The target was a helix-turn-helix domain-containing protein from Betaproteobacteria.

Target sequence: MKGIVMNAPMELLKKSDVCELLNISARCLEYMVKEARFPPPVRVGRFNYWSAKAIDRWRARCFGAQENWAP

Starting nanobody, numbered sequentially along the chain: QVQLVESGGGSVQAGGSLRLSCAASGSVSNIFLMGWYRQAPGKQRELVAAIFSSGGTLYADFVKGRFTISRDNAKNTVYLQMNSLKPEDTAVYYCKAYQASASDPFVVYKYWGQGTQVTVSS

Here is the predicted structure of the unmutated complex.
């Protein structure tokens, strides 16, 4: 692993972005995180962030078996 | 910055198909998420489908397998194939893109297209 150098852009979503994308309320998202049904955010200053990669991985865990099903 | 241009809208009979395209132009590096939203008269704008640069997709429940989002990363273009269209699919369809900032890791730019009208008659 290289040292910490921010040479590539981070693909981050704030809580409001995630709520919009999933079409859920902020309260619903908070409960999903508390219940470990959605990845927890990383807090930076006053804001909570999710990486797009974390959300994509969550989606794949929820729907991956269905999407990859074969008889 | 980034301009999004939708195309492929129009009028079609119920049961028909349309294919929407959204091309991103300008400074298009680091676009990592694109999607389609729609807004019918008197209704709030709602997600239809989204696609990550990885190819992972999200669909609204009402899509029920009728629509397919896809992406050509080389062209920074997304497509929405809409099959089995119903009158309730009548709306203006908007493309949205999320772009990571190269200079500030905590800044994400968001862009909307002008919208393209889809009309489904019974």
């Amino acid at each position: 692993m290289k040292g910490i150098v921010m040479n590539a852009p981070m693909e981050l979503l704030k809580k409001s972005d995630v709520c919009e994308l999933l079409n859920i309320s902020a309260r619903c998202l908070e409960y999903m995180v508390k219940e470990a049904r959605f990845p927890p955010p990383v807090r930076v200053g006053r804001f909570n962030y999710w990486s797009a990669k974390a959300i994509d991985r969550w989606r794949a865990r929820c729907f991956g078996a269905q999407e990859n099903w074969a008889p | 910055q980034v301009q999004l241009v939708e195309s492929g809208g129009g009028s079609v009979q119920a049961g028909g198909s349309l294919r929407l395209s959204c091309a991103a132009s300008g400074s298009v590096s680091n676009i990592f998420l694109m999607g389609w939203y729609r807004q019918a008269p008197g209704k709030q704008r709602e997600l239809v489908a989204a696609i990550f640069s990885s190819g992972g997709t999200l669909y609204a429940d009402f899509v029920k397998g009728r629509f397919t989002i896809s992406r050509d990363n080389a062209k920074n273009t997304v497509y929405l194939q809409m099959n089995s269209l119903k009158p309730e699919d009548t709306a203006v369809y908007y493309c949205k893109a999320y772009q990571a900032s190269a200079s500030d890791p905590f800044v994400v730019y968001k862009y909307w297209g002008q919208g393209t009208q889809v009309t489904v008659s019974s």

All structures and outcomes here were predicted by computation, and none was checked by experiment.

The first round put lysine in place of Ser54 in the binder's CDR2, and the calculation showed no clear preference. Serine had hydrogen-bonded to the target's Asp56, whereas lysine found no lasting partner despite its complementary charge. That hydrogen bond appeared dispensable, and the starting design remained the running best.

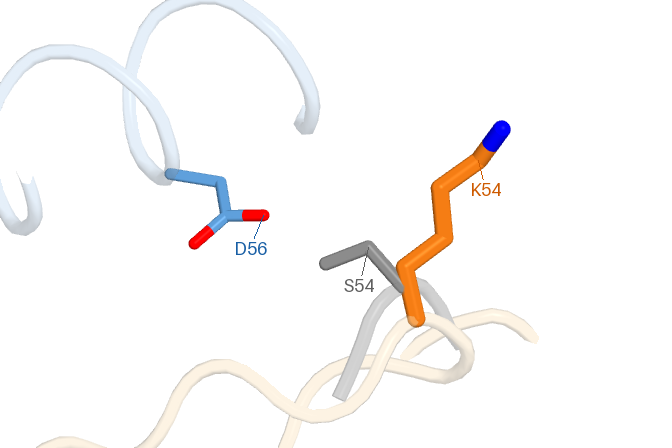
Lysine in place of Ser54 near the target's Asp56, with the old side chain gray, the new one orange and target residues blue. In every panel, a dashed line is a polar contact in that particular model; the text counts only contacts that most of the models share.

Round two combined tyrosine in place of Phe52, glutamate in place of Ser101 and tyrosine in place of Lys110, a set strongly disfavored by the calculation. Phe52 had rested against the target's Ala52, Ile55 and Asp56, Ser101 had grazed its Pro9, and Lys110 had formed a salt bridge with its Asp17. The variant could not be placed reliably on the target. Losing the charge pair or crowding a hydroxyl into the Phe52 site might have hurt, but neither was tested alone.

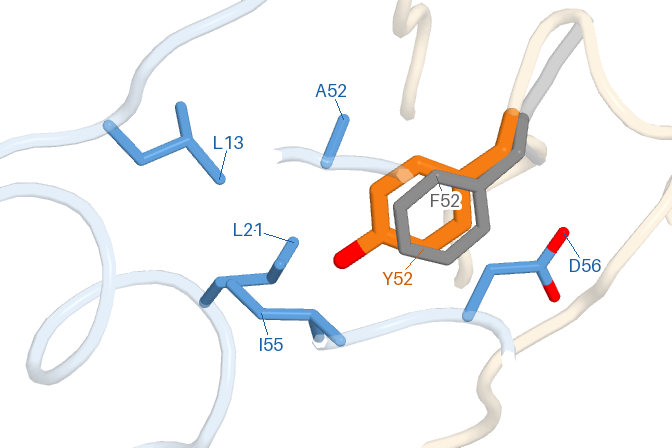
Tyrosine in place of Phe52, overlaid on the earlier pose beside the target's Leu13, Leu21, Ala52, Ile55 and Asp56.

In round three, valine in place of Met34, glutamate in place of Gln99 and tyrosine in place of Phe106 were together favored. Positions 34 and 99 had no persistent target contact before or after. In CDR3, Tyr106 kept the old ring's packing against the target's Leu12, Val44 and Tyr49 and also reached Met10. The binder's Leu33 met target Leu13 and its Leu47 backbone hydrogen-bonded to target Asn23, while Asn30 left target Pro9. No single replacement could be credited, and all three entered the running best.

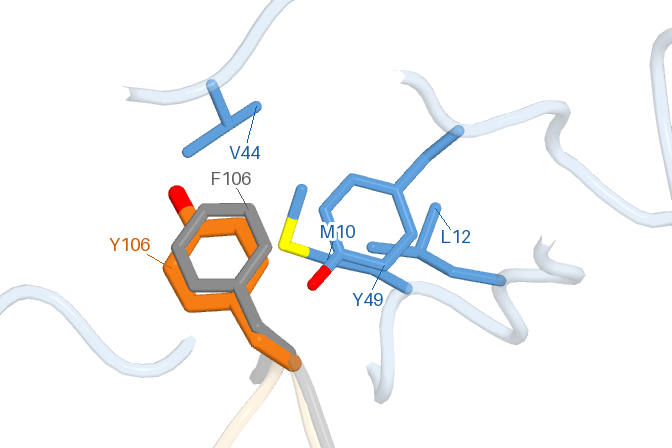
Tyrosine in place of Phe106, with the target's Met10, Leu12, Val44 and Tyr49.

The calculation also favored proline in place of Thr57, in CDR2. Threonine's backbone had hydrogen-bonded to the target's Arg59. Proline only brushed that residue in this model, although the bond reappeared in later ones, and the binder's Phe52 now packed against Arg59. Proline restricts the backbone and may have steadied a useful conformation. It was carried forward.

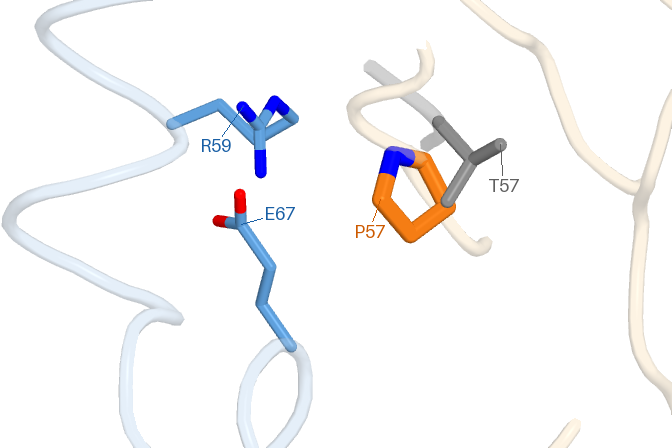
Proline in place of Thr57, near the target's Arg59 and Glu67.

Round five placed threonine in place of Val108 in CDR3 and was favored. Valine had made only glancing contact with the target's Leu12, whereas threonine hydrogen-bonded to that residue's backbone. The two side chains have nearly the same shape, so the hydroxyl probably supplied the benefit by satisfying a polar group along a target strand. Thr108 joined the running best.

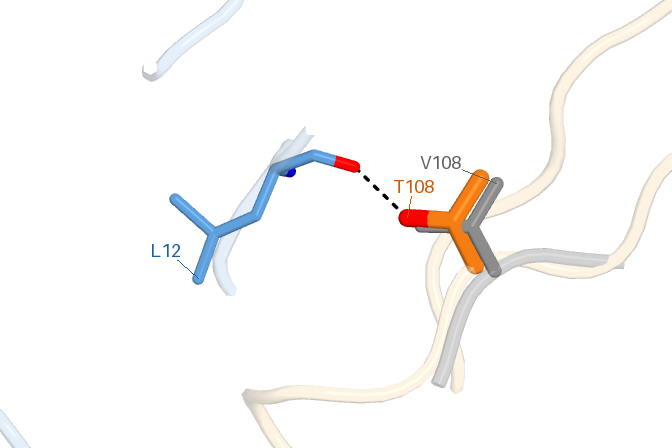
Threonine in place of Val108, beside the target's Leu12.

Tryptophan in place of Phe52 was disfavored in round six. The larger ring kept the target's Ala52, Ile55 and Asp56 and reached Leu13 and Leu21, but lost Arg59, and the binder's Ser54 no longer bonded to Asp56. The extra bulk may have unsettled the fit of CDR2, so touching more hydrophobic surface brought no net gain. Phenylalanine stayed.

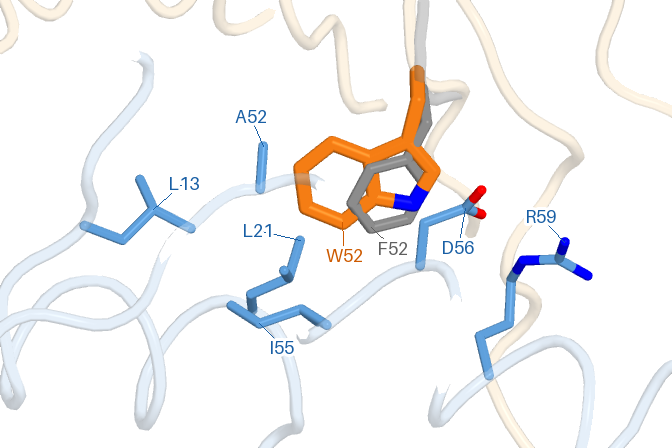
Tryptophan in place of Phe52, among the target's Leu13, Leu21, Ala52, Ile55, Asp56 and Arg59.

Serine in place of Ala102, in CDR3, left the calculation indifferent. Neither residue engaged the target consistently, so the added hydroxyl apparently had little to offer or disturb. The running best was unchanged.

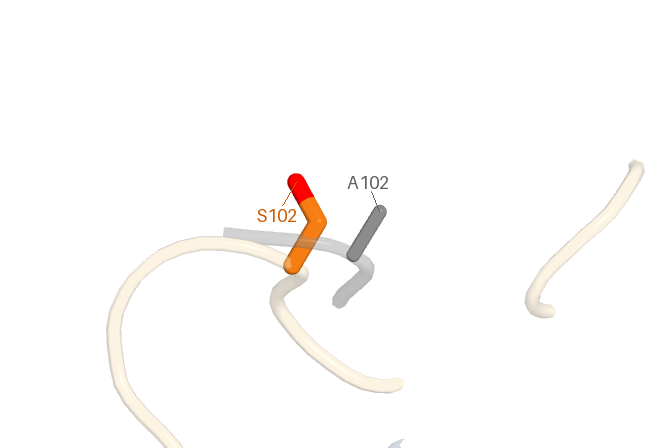
Serine in place of Ala102, with no target residue near enough to be drawn.

Round eight brought glutamate in place of Pro57, aspartate in place of Lys96 and isoleucine in place of Pro105, which the calculation heavily disfavored. No dependable pose emerged. Previously, the Pro57 backbone had bonded to the target's Arg59, Lys96 had paired with its Glu20, and Pro105 had lain against its Met6 and Met10. Turning a salt bridge into a meeting of negative charges was a plausible cause, though removing either proline could have contributed. All three were discarded.

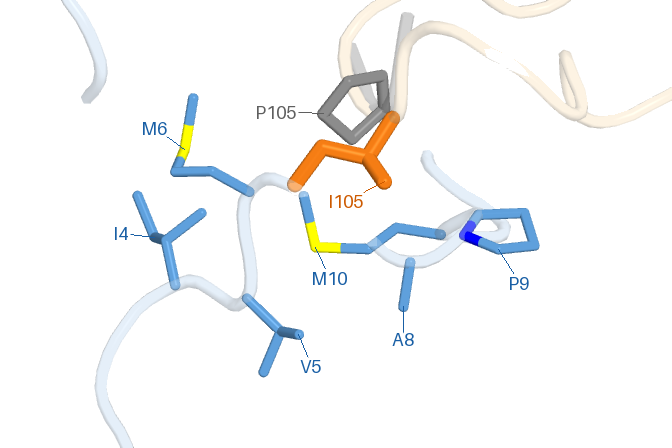
Isoleucine in place of Pro105, overlaid on the earlier pose near target residues including Met6, Pro9 and Met10.

Asparagine in place of Phe32, in CDR1, was strongly disfavored. Phenylalanine had packed against the target's Glu11, Leu13 and Ala52, while asparagine held only Glu11, adding a hydrogen bond to it. The binder's Tyr98 and Ala100 gained contacts, but Leu33 lost target Leu21, and both Tyr37 and Tyr98 lost their hydrogen bonds to target Glu20. A small polar group evidently could not replace the ring's nonpolar packing, and Phe32 was retained.

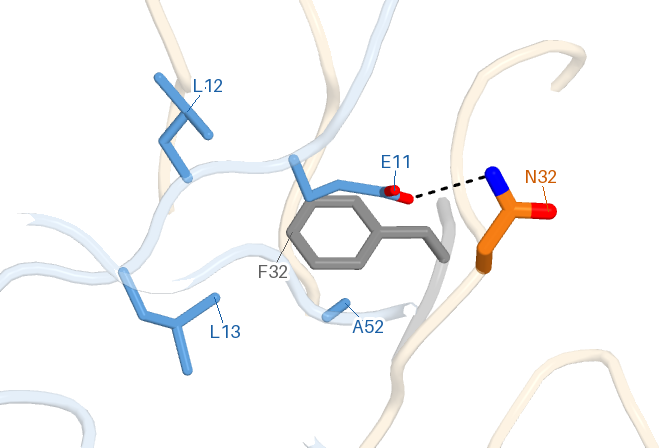
Asparagine in place of Phe32, with the target's Glu11, Leu12, Leu13 and Ala52.

With tyrosine in place of Phe32, round ten was neither favored nor disfavored. The ring still lay against the target's Glu11 and Ala52, though no longer Leu13. Keeping a six-membered aromatic ring seemed sufficient to preserve the surrounding interface, but the running best kept phenylalanine.

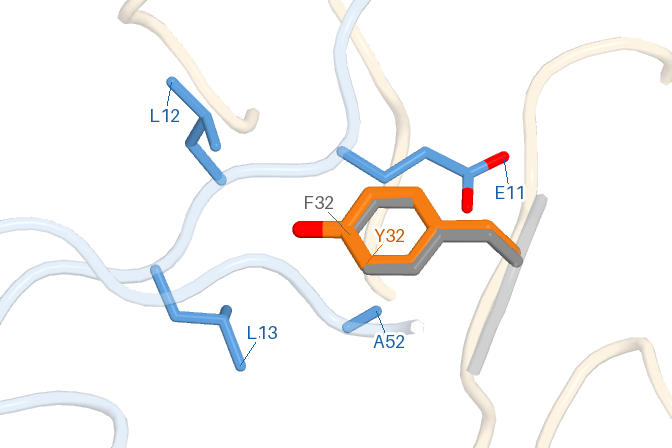
Tyrosine in place of Phe32, with the target's Glu11, Leu12, Leu13 and Ala52.

The calculation sharply disfavored isoleucine in place of Leu33, the next residue in CDR1. Both isomers touched the target's Leu21, but with isoleucine the binder's Leu47 and Leu58 lost their hold on it, and Tyr37 lost its hydrogen bond to target Glu20. Branching closer to the backbone may have disrupted the cluster of leucines, suggesting that shape mattered here as well as hydrophobicity. Leucine stayed.

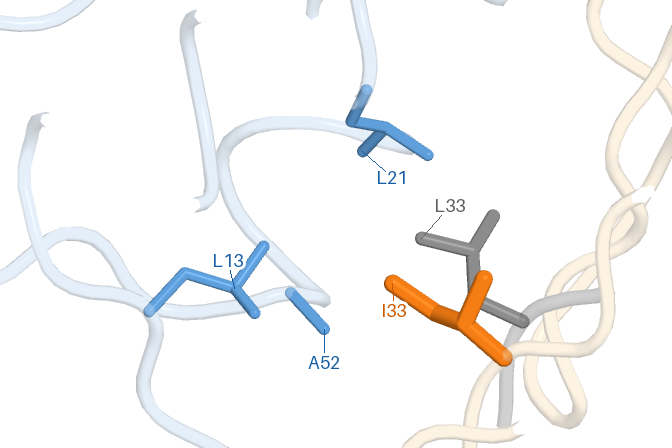
Isoleucine in place of Leu33, near the target's Leu13, Leu21 and Ala52.

Round twelve, with histidine in place of Phe32, was strongly disfavored too. Histidine kept the target's Glu11 but lost Leu13 and Ala52. As with asparagine, the binder's Tyr98 and Ala100 gained contacts while Leu33 left target Leu21 and Tyr98 lost its bond to target Glu20. The bond from Pro57 to target Arg59 also disappeared. This smaller, more polar ring was rejected, and the series suggested a need for one large enough to reach target Ala52.

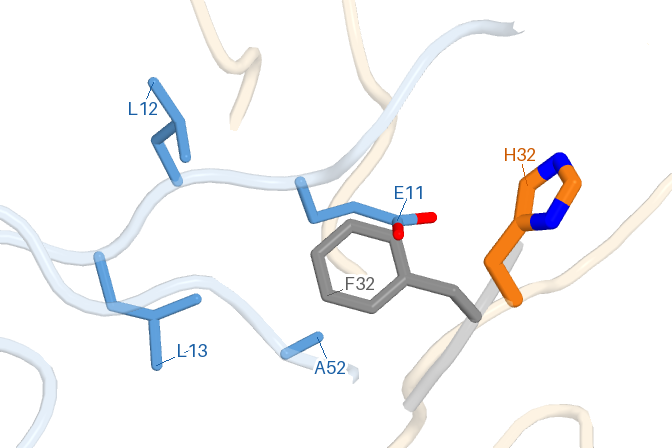
Histidine in place of Phe32, with the target's Glu11, Leu12, Leu13 and Ala52.

Serine in place of Ala100, in CDR3, made no appreciable difference to the calculation. Alanine had skimmed the target's Met10 and Glu11, and serine skimmed Pro9 and Glu11, as might be expected at a loosely engaged edge. The binder's Tyr37 lost its bond to target Glu20 without evident cost. Alanine was kept.

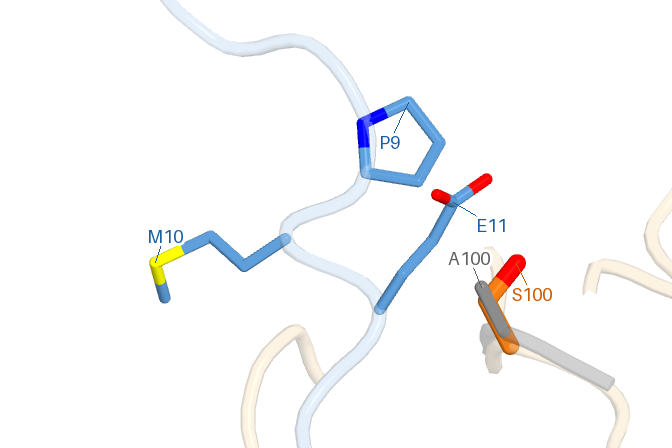
Serine in place of Ala100, near the target's Pro9, Met10 and Glu11.

Round fourteen, serine in place of Pro105, was likewise neutral and was not adopted. Serine retained the target's Met10 but gave up Met6, and the binder's Tyr37 again lost its bond to target Glu20. Neither proline's rigidity nor its contact with Met6 appeared essential at this CDR3 position.

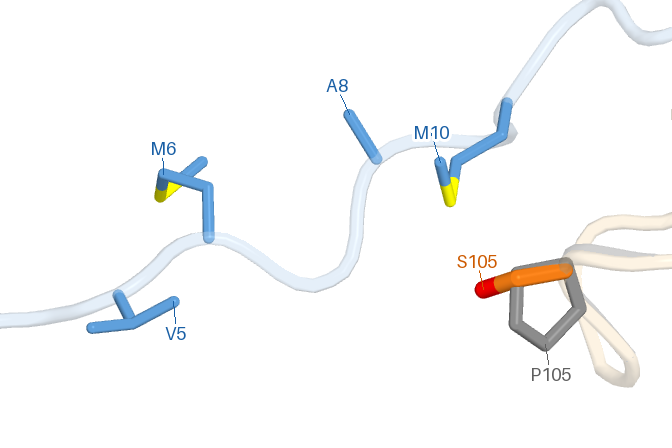
Serine in place of Pro105, near the target's Val5, Met6, Ala8 and Met10.

Leucine in place of Phe52, aspartate in place of Ser54 and glycine in place of Pro57 were jointly disfavored. Leucine kept the target's Ile55, Asp56 and Arg59 but lost Ala52. Asp54 bonded to target Asp56 through backbone while bringing like charges together, and Gly57 preserved the backbone bond to target Arg59. The binder's Ser53 gained hydrogen bonds to Asp56, and its Leu58 shifted from target Arg59 to target Trp58. Reduced packing, repulsion or added flexibility could each have outweighed the new bonds, and the set was dropped.

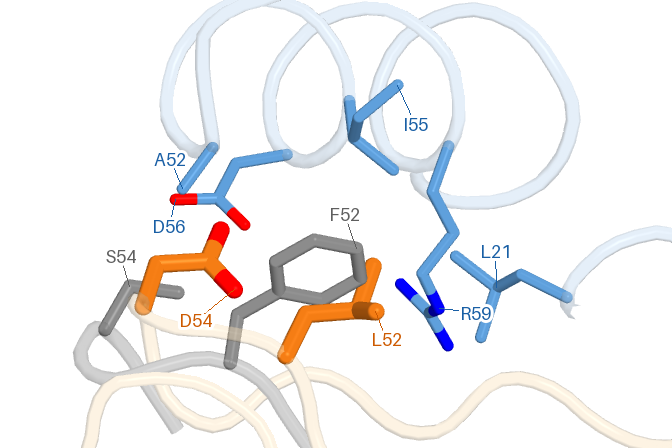
Leucine in place of Phe52 and aspartate in place of Ser54, with the target's Leu21, Ala52, Ile55, Asp56 and Arg59.

For arginine in place of Ser54, the calculation again had no clear preference. Arginine exchanged serine's hydrogen bond to target Asp56 for a salt bridge with target Glu11, and the binder's Gly56 backbone bonded to Asp56 instead. Meanwhile, Tyr37 lost its bond to target Glu20 and Phe52 left target Arg59. Gains and losses may have balanced, and serine remained.

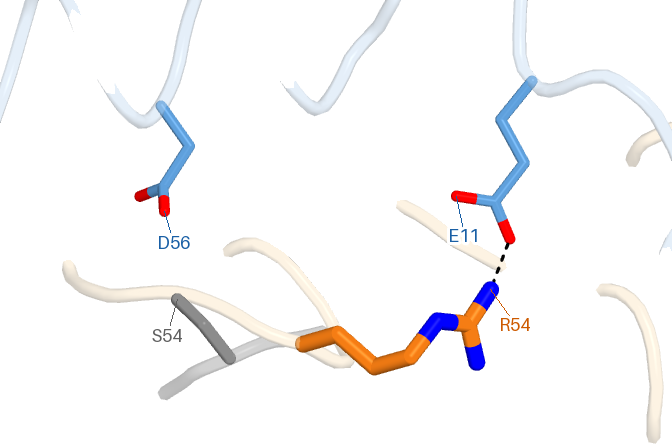
Arginine in place of Ser54, with the target's Glu11 and Asp56.

The best design overall came from round five and carried Val34, Pro57, Glu99, Tyr106 and Thr108. The calculation strongly favored it over the start and modelled its interface with confidence.

Final sequence: QVQLVESGGGSVQAGGSLRLSCAASGSVSNIFLVGWYRQAPGKQRELVAAIFSSGGPLYADFVKGRFTISRDNAKNTVYLQMNSLKPEDTAVYYCKAYEASASDPYVTYKYWGQGTQVTVSS

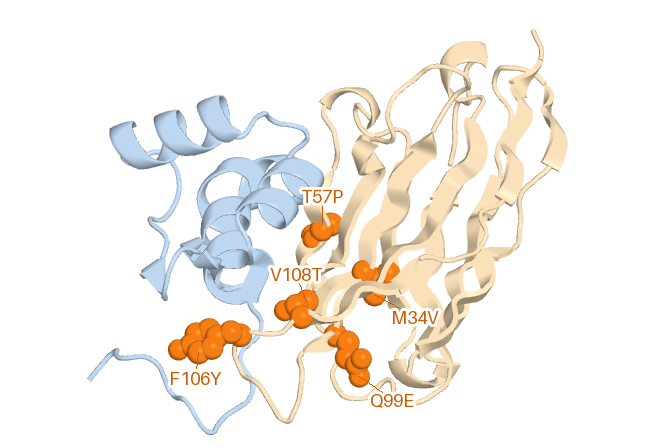
The final complex, with the target pale blue, the binder pale orange and the side chains that differ from the start as orange spheres.

For this target, the predictions favored closely fitted nonpolar side chains. Binder position 32 called for phenylalanine or tyrosine against target Glu11 and Ala52, and position 33 for leucine, gathered with Leu47 and Leu58 around target Leu21. Phenylalanine fared best at 52, against the target helix bearing Ile55, with proline nearby at 57. An aromatic ring at 106 covered target Leu12, Val44 and Tyr49, and threonine at 108 bonded to the Leu12 backbone.

The favored designs also met target Glu20 with Lys96 and Tyr98, and target Asp17 with Lys110, although the lysines were only ever replaced alongside other residues. Binder positions 54, 100, 102 and 105 tolerated the single replacements tried without benefiting from them. The predictions argued against small polar residues at 32, isoleucine at 33 and tryptophan at 52 and, more tentatively, against removing either lysine or placing acidic side chains opposite the target's Glu20 and Asp56.